The target is an MPN domain-containing protein from Chloroflexota.

Target sequence: MLTIPKTLFDKMTRHLEAGYPYEACGILIGEVDDPIRPHDRRVHDVILVANAWDEVNERESQHNRYLISPDEYVKADREASKRGLDIVGVFHSHPDHPSQPSEMDRSQAWPGISYVIVSVCDGKVTTVQSWLLRSERDAFEEEPLVIGLAT

Starting minibinder: MSERERRRYRREYAEIADILMEIIDELLAEYFYYVESGQKEEAQLRAAIIKALVFARIPPKALARQ

The two are predicted to dock like this:
């Protein structure tokens, strides 16, 4: 289960809408219930990042591709560490497509990390789903996403 | 667990974290070198190793507290 405060959920979705018609992305930092076998994740902050796909590949298709540069992962991990937190998730948008993971999403996924996929149709968020890679690494399973009140 | 033991765990985890930060910095330097030289497979390998280290949560940050 992934829990995110409403204010952080809005920060995430606003960033993803602003990226339309391109895929936008970012990193979620927070806490896990068990650092060895995490089941539940609570988001404490949303880190907005640029989609680096065009920086590594030619400007072919940010419409259906995203890349978070490894220096952005390191920066997020160091920020989380200062606060006694971890990276708990990654989020990205599917412009004009469902909030379900693609094969590319599966191939890039890591176990124990929440993958939040947001469908942005005609510039507006329509559906939001959170996914976990199965231990077999062969498919995603949907997990509950709980949007909490600001605390 | 005693207070002395908790302090020892915090020091040891801090030392491990410093070593991992140095390894990650070396991997980042290699990543950018391979990107600039057009060696995409070598760059992708470094990116994957960096993600593995970051996502492994080693050492556990919760254990570095009280």
């Amino acid at each position: 289960m992934l829990t995110i405060p409403k204010t952080l959920f809005d920060k995430m979705t606003r960033h993803l809408e602003a990226g339309y018609p391109y895929e936008a992305c970012g990193i979620l930092i927070g806490e896990v219930d068990d650092p060895i076998r995490p089941h539940d994740r609570r988001v404490h902050d949303v880190i907005l990042v640029a989609n680096a796909w065009d920086e590594v590949n030619e400007r072919e298709s940010q419409h259906n591709r995203y890349l978070i540069s490894p220096d952005e992962y390191v920066k997020a991990d160091r920020e989380a560490s200062k606060r006694g937190l971890d990276i708990v998730g990654v989020f990205h948008s599917h412009p004009d497509h469902p909030s379900q993971p693609s094969e590319m999403d599966r191939s890039q996924a890591w176990p124990g990390i929440s993958y939040v996929i947001v469908s942005v149709c005609d510039g507006k968020v329509t559906t939001v789903q959170s996914w976990l890679l199965r231990s077999e690494r062969d498919a995603f399973e949907e997990e509950p996403l709980v949007i909490g009140l600001a605390t | 667990m005693s207070e002395r033991e908790r302090r020892r765990y915090r020091r040891e985890y801090a030392e491990i974290a410093d070593i991992l930060m140095e390894i990650i910095d070396e991997l980042l330097a290699e990543y950018f070198y391979y990107v600039e030289s057009g060696q995409k497979e070598e760059a992708q390998l470094r990116a994957a190793i960096i993600k593995a280290l970051v996502f492994a949560r080693i050492p556990p940050k919760a254990l570095a507290r009280q």

Every structure and binding outcome here is a computed prediction, and none was measured.

## Round 1: I50L

Ile50, on the binder's second helix, rests against target Pro70. What is the predicted effect of I50L on binding?

Result: Decline. Leu50 still touches Pro70, so the way the side chain branches may matter to the fit. Only improvements are carried forward, and the starting sequence remains the working design.

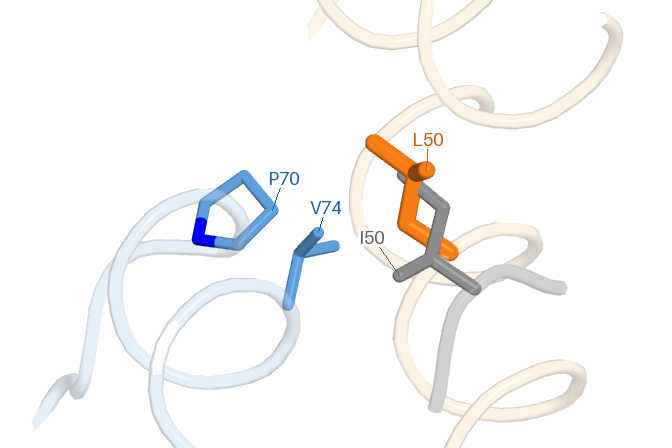
I50L beside target Pro70 and Val74, with the old side chain gray, the new one orange and target residues blue. Only one of the repeated predictions is pictured each time, with dashes for its possible hydrogen bonds; some don't hold up in repeat predictions, and the text doesn't count them.

## Round 2: I50L and K51Q

Binder Ile50 touches target Pro70, and its neighbour Lys51 lies against target Tyr73. Are I50L and K51Q together likely to hurt the interaction?

Result: Yes, predicted binding falls sharply. Both new residues keep the old partners. The loss exceeds that of I50L alone, which implicates K51Q, though the contacts do not show why.

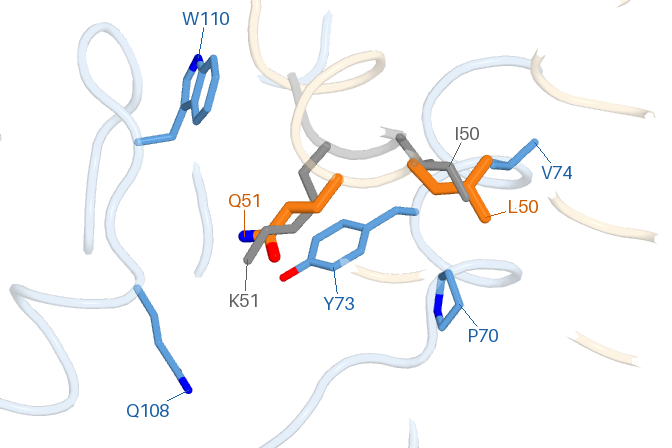
I50L and K51Q with target Pro70, Tyr73, Val74, Gln108 and Trp110.

## Round 3: A52R

Ala52, on the binder's second helix, touches target Trp110. Which is predicted to bind more tightly, the A52R variant or the working design?

Result: The A52R variant, which becomes the working design. Arg52 stays against Trp110. Farther along, binder Ile58 meets target Asp86 and Ile87, while binder Arg57 leaves those residues for a salt bridge with target Asp77. The benefit may come from this rearrangement more than from the new arginine's own contact.

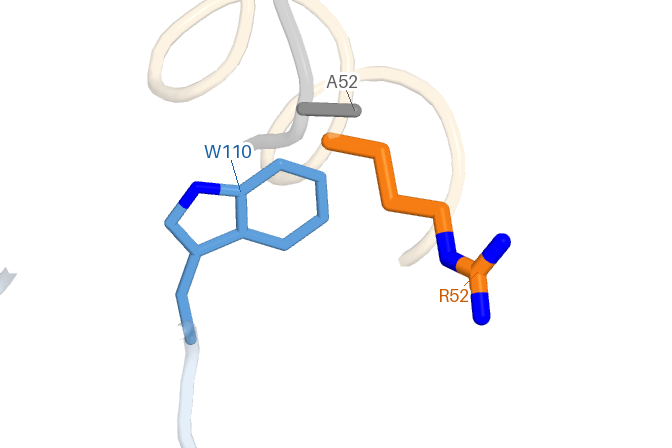
A52R beside target Trp110.

## Round 4: Y31W

Tyr31, on the binder's first helix, leans on target Pro70. What is the verdict on Y31W: tighter, looser or the same predicted binding?

Result: Much looser. Trp31 still reaches Pro70, but the contacts that binder Arg57 and Ile58 have just gained disappear. The larger ring may shift how the whole binder sits.

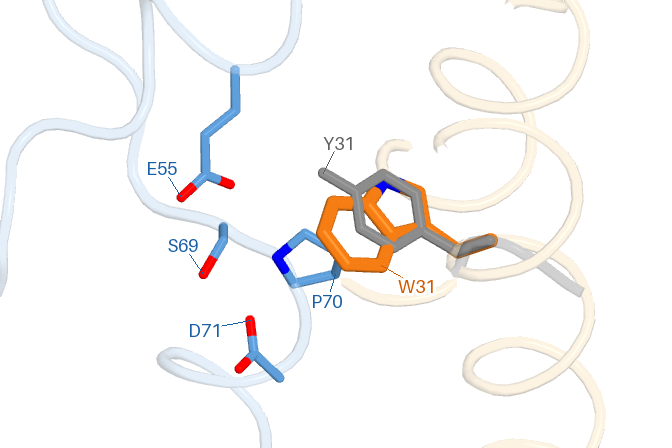
Y31W with target Glu55, Ser69, Pro70 and Asp71.

## Round 5: R65Y

Near the end of the second helix, binder Arg65 lies along target Gly84 and Leu85, with a hydrogen bond to the Gly84 backbone and a salt bridge to target Asp86. How would you sum up the predicted effect of R65Y?

Result: A large decline. Tyr65 merely grazes target Ser81. A neutral ring probably cannot replace arginine at a loop that offers a negative charge and backbone oxygens.

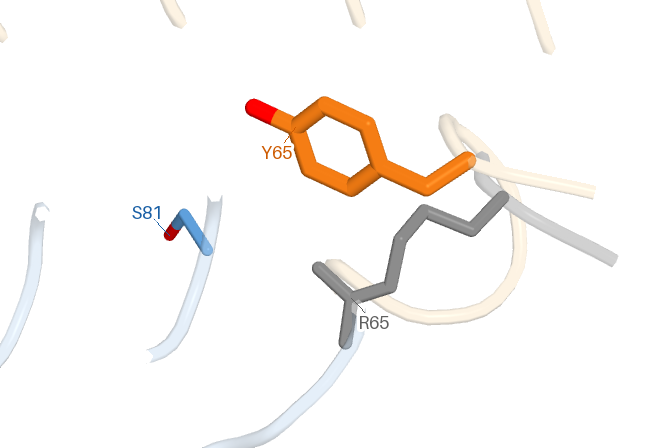
R65Y near target Ser81, with the old binder laid onto the new pose.

## Round 6: Q66E

Gln66, the binder's last residue, touches Pro35 in a target loop. Is Q66E likely to hurt the interaction?

Result: Yes, it is predicted to hurt. Glu66 finds no lasting partner on the target. A charged side chain may prefer water to the nonpolar proline ring.

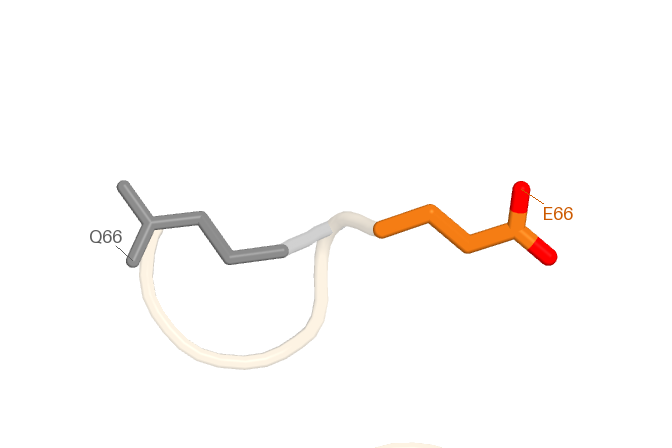
Q66E with the old binder laid onto the new pose and no target residue near enough to draw.

## Round 7: M21D

Met21, on the binder's first helix, lies against target Arg78. Which has the tighter predicted binding, the M21D variant or the working design?

Result: The M21D variant. Asp21 forms a salt bridge with Arg78, and pairing opposite charges is the likely source of the gain, although contacts on the second helix also shift. The working design now carries M21D and A52R.

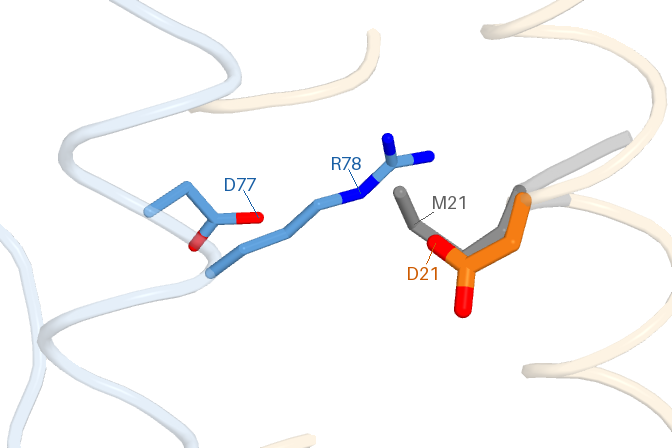
M21D with target Asp77 and Arg78.

## Round 8: I50F

Binder Ile50 still sits against target Pro70. Does I50F make modelled binding tighter, looser or the same?

Result: Much looser. Phe50 reaches target Val74 as well as Pro70, but binder Leu28 loses its contact with Pro70. The ring probably crowds the spot where both binder helices meet the target, so touching more need not mean fitting better.

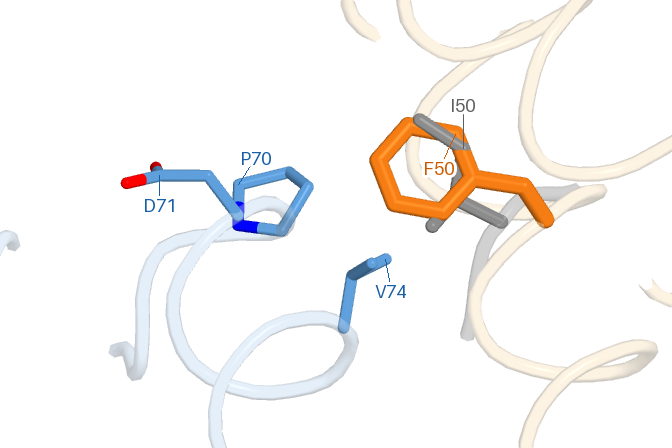
I50F with target Pro70, Asp71 and Val74.

## Round 9: I50V

I50V shortens the same binder side chain, next to target Pro70, by one carbon. What is the predicted consequence?

Result: None, or close to it. Val50 keeps the Pro70 contact. Valine and isoleucine both branch right beside the backbone, unlike leucine and phenylalanine, which suggests that this compact shape suits the site. The working design keeps Ile50.

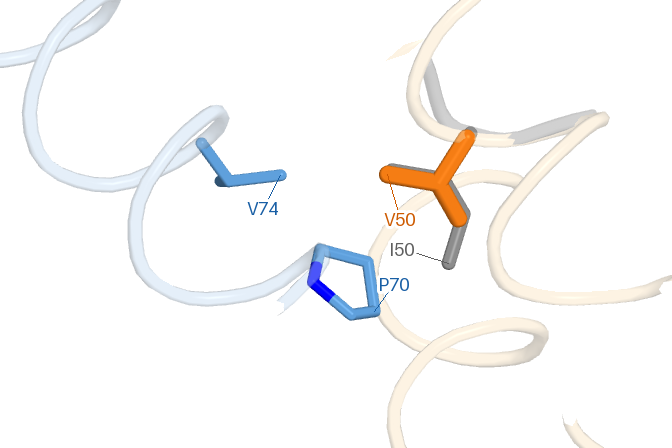
I50V beside target Pro70 and Val74.

## Round 10: A47S

Binder Ala47, a helical turn before Ile50, also touches target Pro70. Would you expect A47S to hurt the interaction?

Result: No, predicted binding stays about the same. Ser47 makes the same contact and nothing else changes, presumably because serine is nearly as small as alanine. Ala47 stays.

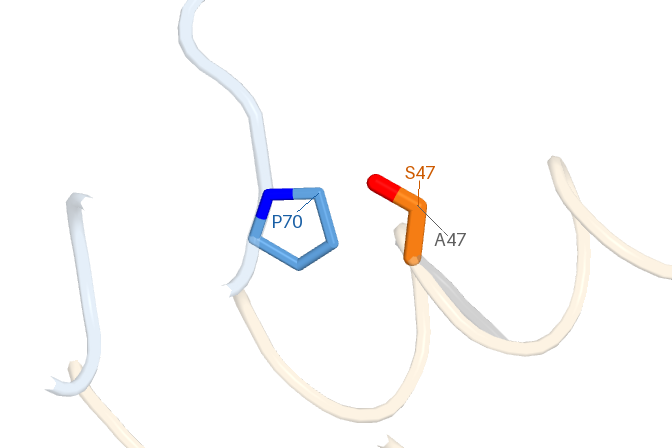
A47S beside target Pro70.

## Round 11: F55Q

Phe55, on the binder's second helix, nestles among target Tyr73, Trp110 and Ile113. Which is expected to bind more tightly, the F55Q variant or the working design?

Result: The working design. Gln55 keeps those neighbours and adds a hydrogen bond to Tyr73. That bond apparently does not make up for removing an aromatic ring from a hydrophobic patch.

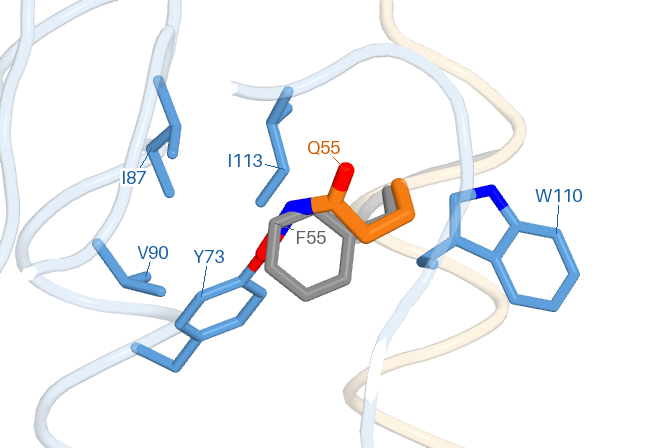
F55Q among target Tyr73, Ile87, Val90, Trp110 and Ile113.

## Round 12: R57Y and R65W

Binder Arg57 now only brushes target Asp77, while binder Arg65 engages the target loop from Gly84 to Asp86. What is the verdict on R57Y with R65W: tighter, looser or the same?

Result: Much looser in the prediction. Tyr57 has no consistent partner, and Trp65 touches Gly84 without the former hydrogen bond or salt bridge. Losing Arg65 could be enough, judging by R65Y, but this pair does not separate the two effects.

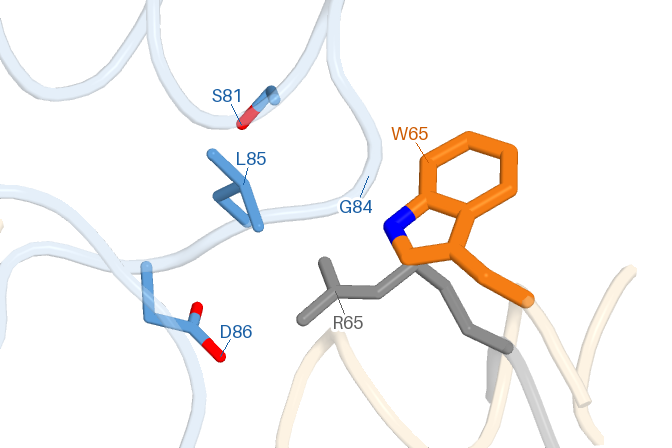
R65W with target Ser81, Gly84, Leu85 and Asp86.

## Round 13: K51H

Binder Lys51 lies along target Tyr73 and donates a hydrogen bond to the backbone of target Gln108. What, briefly, is the predicted effect of K51H?

Result: Essentially none. His51 keeps Tyr73, gives up the hydrogen bond and touches target Trp110, perhaps an even trade. A full positive charge seems unnecessary here, but with no gain, Lys51 stays.

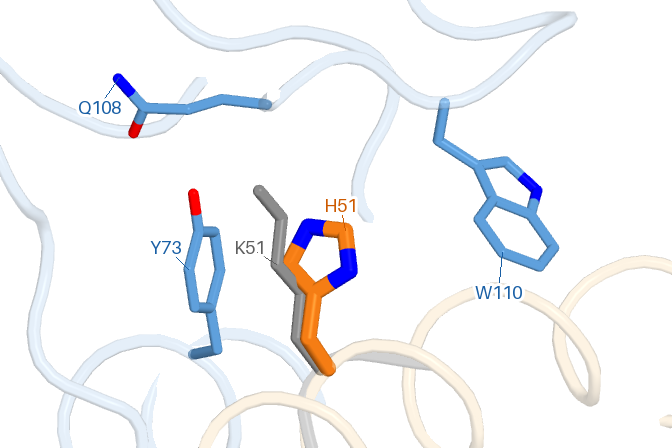
K51H with target Tyr73, Gln108 and Trp110.

## Round 14: R52A and A62I

On the binder's second helix, Arg52 touches target Trp110 and Ala62 touches target Pro35. Are R52A and A62I together likely to hurt the interaction?

Result: No, they are predicted to help. Ala52 still meets Trp110, and Ile62 spans target Pro35 and Asp86. Binder Arg57 regains its salt bridge to target Asp77, and binder Ile58 again reaches target Ile87. Isoleucine may fill space that alanine leaves open, though neither mutation is tested alone here. Both are kept, so the working design now differs from the start by M21D and A62I.

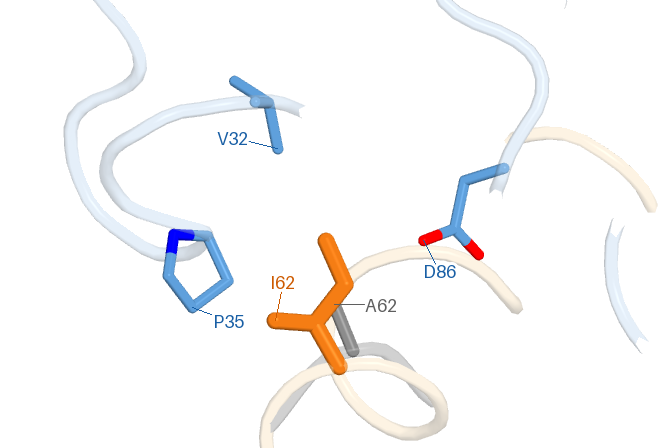
A62I with target Val32, Pro35 and Asp86.

## Round 15: R65K

Binder Arg65 now touches target Gly84 and pairs with target Asp86. Which is modelled to bind more tightly, the R65K variant or the working design?

Result: The working design, by a wide margin. Lys65 keeps the salt bridge and hydrogen-bonds to the Gly84 backbone, so the contacts do not explain the loss. Arginine's broad, flat tip may suit this loop in a way that charge alone cannot.

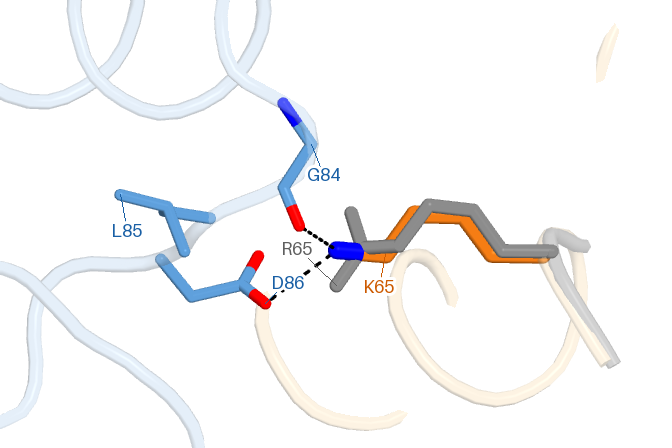
R65K with target Gly84, Leu85 and Asp86.

## Round 16: I58L and L63K

On the binder's second helix, Ile58 rests against target Asp86 and Ile87, and Leu63 against target Pro35. Do I58L and L63K leave predicted binding tighter, looser or the same?

Result: Much looser. Neither new residue stays in contact with the target, and binder Lys61 loses its bonds to target Ser81 and Asp86. The original nonpolar side chains may help seat this end of the helix, but either mutation could be responsible.

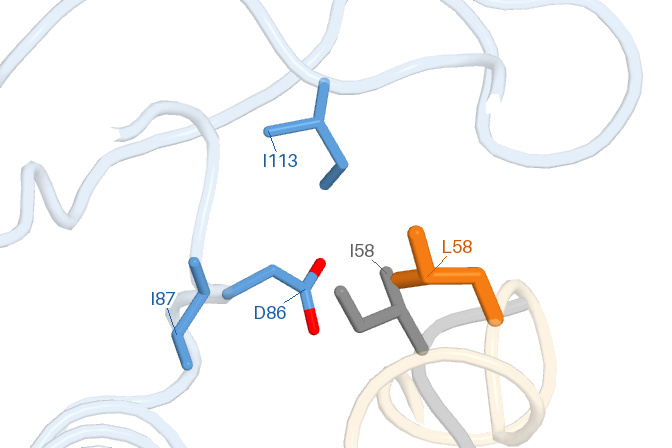
I58L with target Asp86, Ile87 and Ile113.

## Round 17: A47E and V54E

Binder Ala47 touches target Pro70, and binder Val54 sits against Tyr73, Val74 and Asp77 on a target helix. How would you sum up the predicted effect of A47E with V54E?

Result: A large decline. Both glutamates keep the old neighbours, which puts Glu54 close to the negative Asp77. Repulsion and the cost of burying a charge are plausible causes, though Glu47 may contribute too.

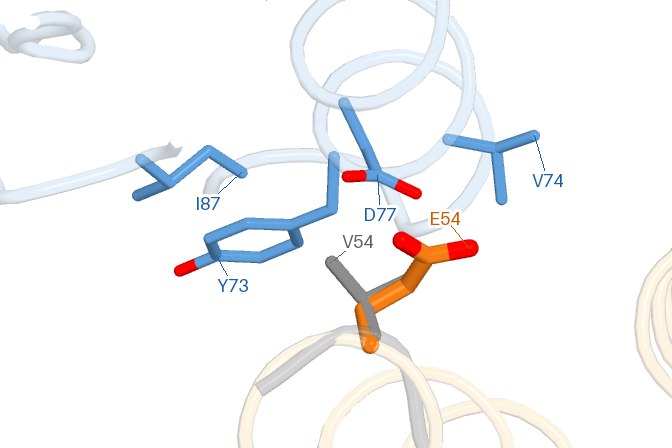
V54E with target Tyr73, Val74, Asp77 and Ile87.

## Round 18: A47R and R65Q

Binder Ala47 borders target Pro70, while binder Arg65 meets target Gly84 and Asp86. Is combining A47R with R65Q likely to hurt the interaction?

Result: Yes, the predicted loss is large. Arg47 keeps Pro70, reaches target Leu67 and hydrogen-bonds to the backbone of target Ile68, but Gln65 loses its hold on the target. Earlier rounds make the loss of Arg65 the likelier cause, without clearing A47R.

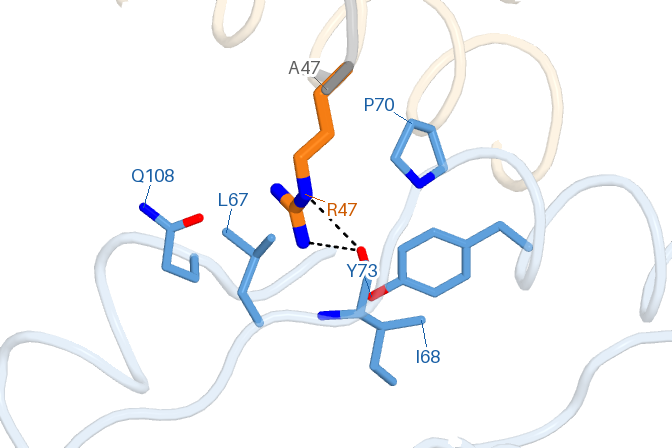
A47R with target Leu67, Ile68, Pro70, Tyr73 and Gln108.

## Round 19: I58R and R65K

Binder Ile58 touches target Asp86 and Ile87, and binder Arg65 pairs with that same aspartate. Which is predicted to bind more tightly, the variant with I58R and R65K or the working design?

Result: The working design, by far. Arg58 touches Asp86 and hydrogen-bonds to the Ile87 backbone, but Lys65 has no stable partner, and binder Lys61 loses its salt bridge to target Asp77. R65K is already very costly alone, so the effect of I58R is unclear.

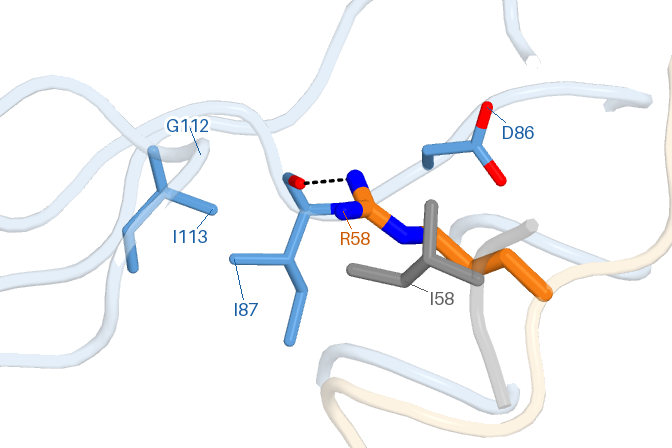
I58R with target Asp86, Ile87, Gly112 and Ile113.

## The final design

The best design overall is the one from round 14. It carries M21D and A62I, has a confidently modelled interface, and is predicted to bind far better than the start.

Final sequence: MSERERRRYRREYAEIADILDEIIDELLAEYFYYVESGQKEEAQLRAAIIKALVFARIPPKILARQ

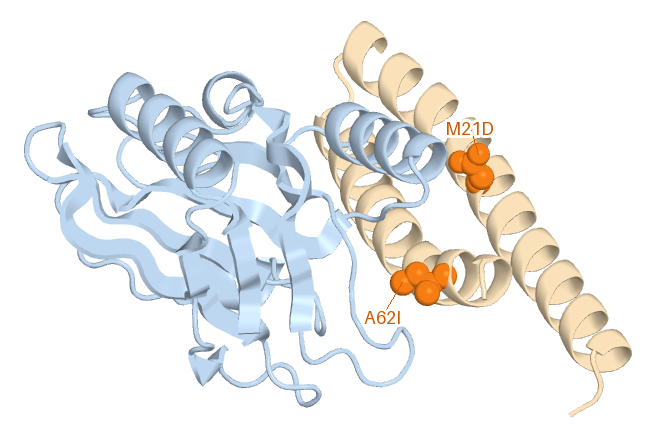
The final complex, with the target pale blue, the binder pale orange and the side chains changed by M21D and A62I as orange spheres.

## What this target wants

The predictions favor a close nonpolar fit around target Pro70, Tyr73 and Val74, supplied by binder Ile24, Leu28, Tyr31, Ala47, Ile50 and Val54. Binder position 50 does best with isoleucine or valine, 47 accepts alanine or serine, and 51 accepts lysine or histidine. At 55, phenylalanine is preferred to glutamine against target Tyr73, Trp110 and Ile113.

Around this core, they favor complementary charges: binder Asp21 and Asp25 facing target Arg78, and binder Arg57, Lys61 and Arg65 facing the acidic patch of target Asp77 and Asp86. Nonpolar binder Ile58, Ile62 and Leu63 appear to suit the surface from target Pro35 across to Ile87, although that evidence comes from paired mutations.

The predictions argue against tryptophan at binder position 31, leucine or phenylalanine at 50 and glutamate at 66, and less certainly against glutamine at 51 and glutamate at 54. Most consistently, they favor keeping arginine at 65, since every variant that replaces it, even with lysine, is predicted to bind far worse.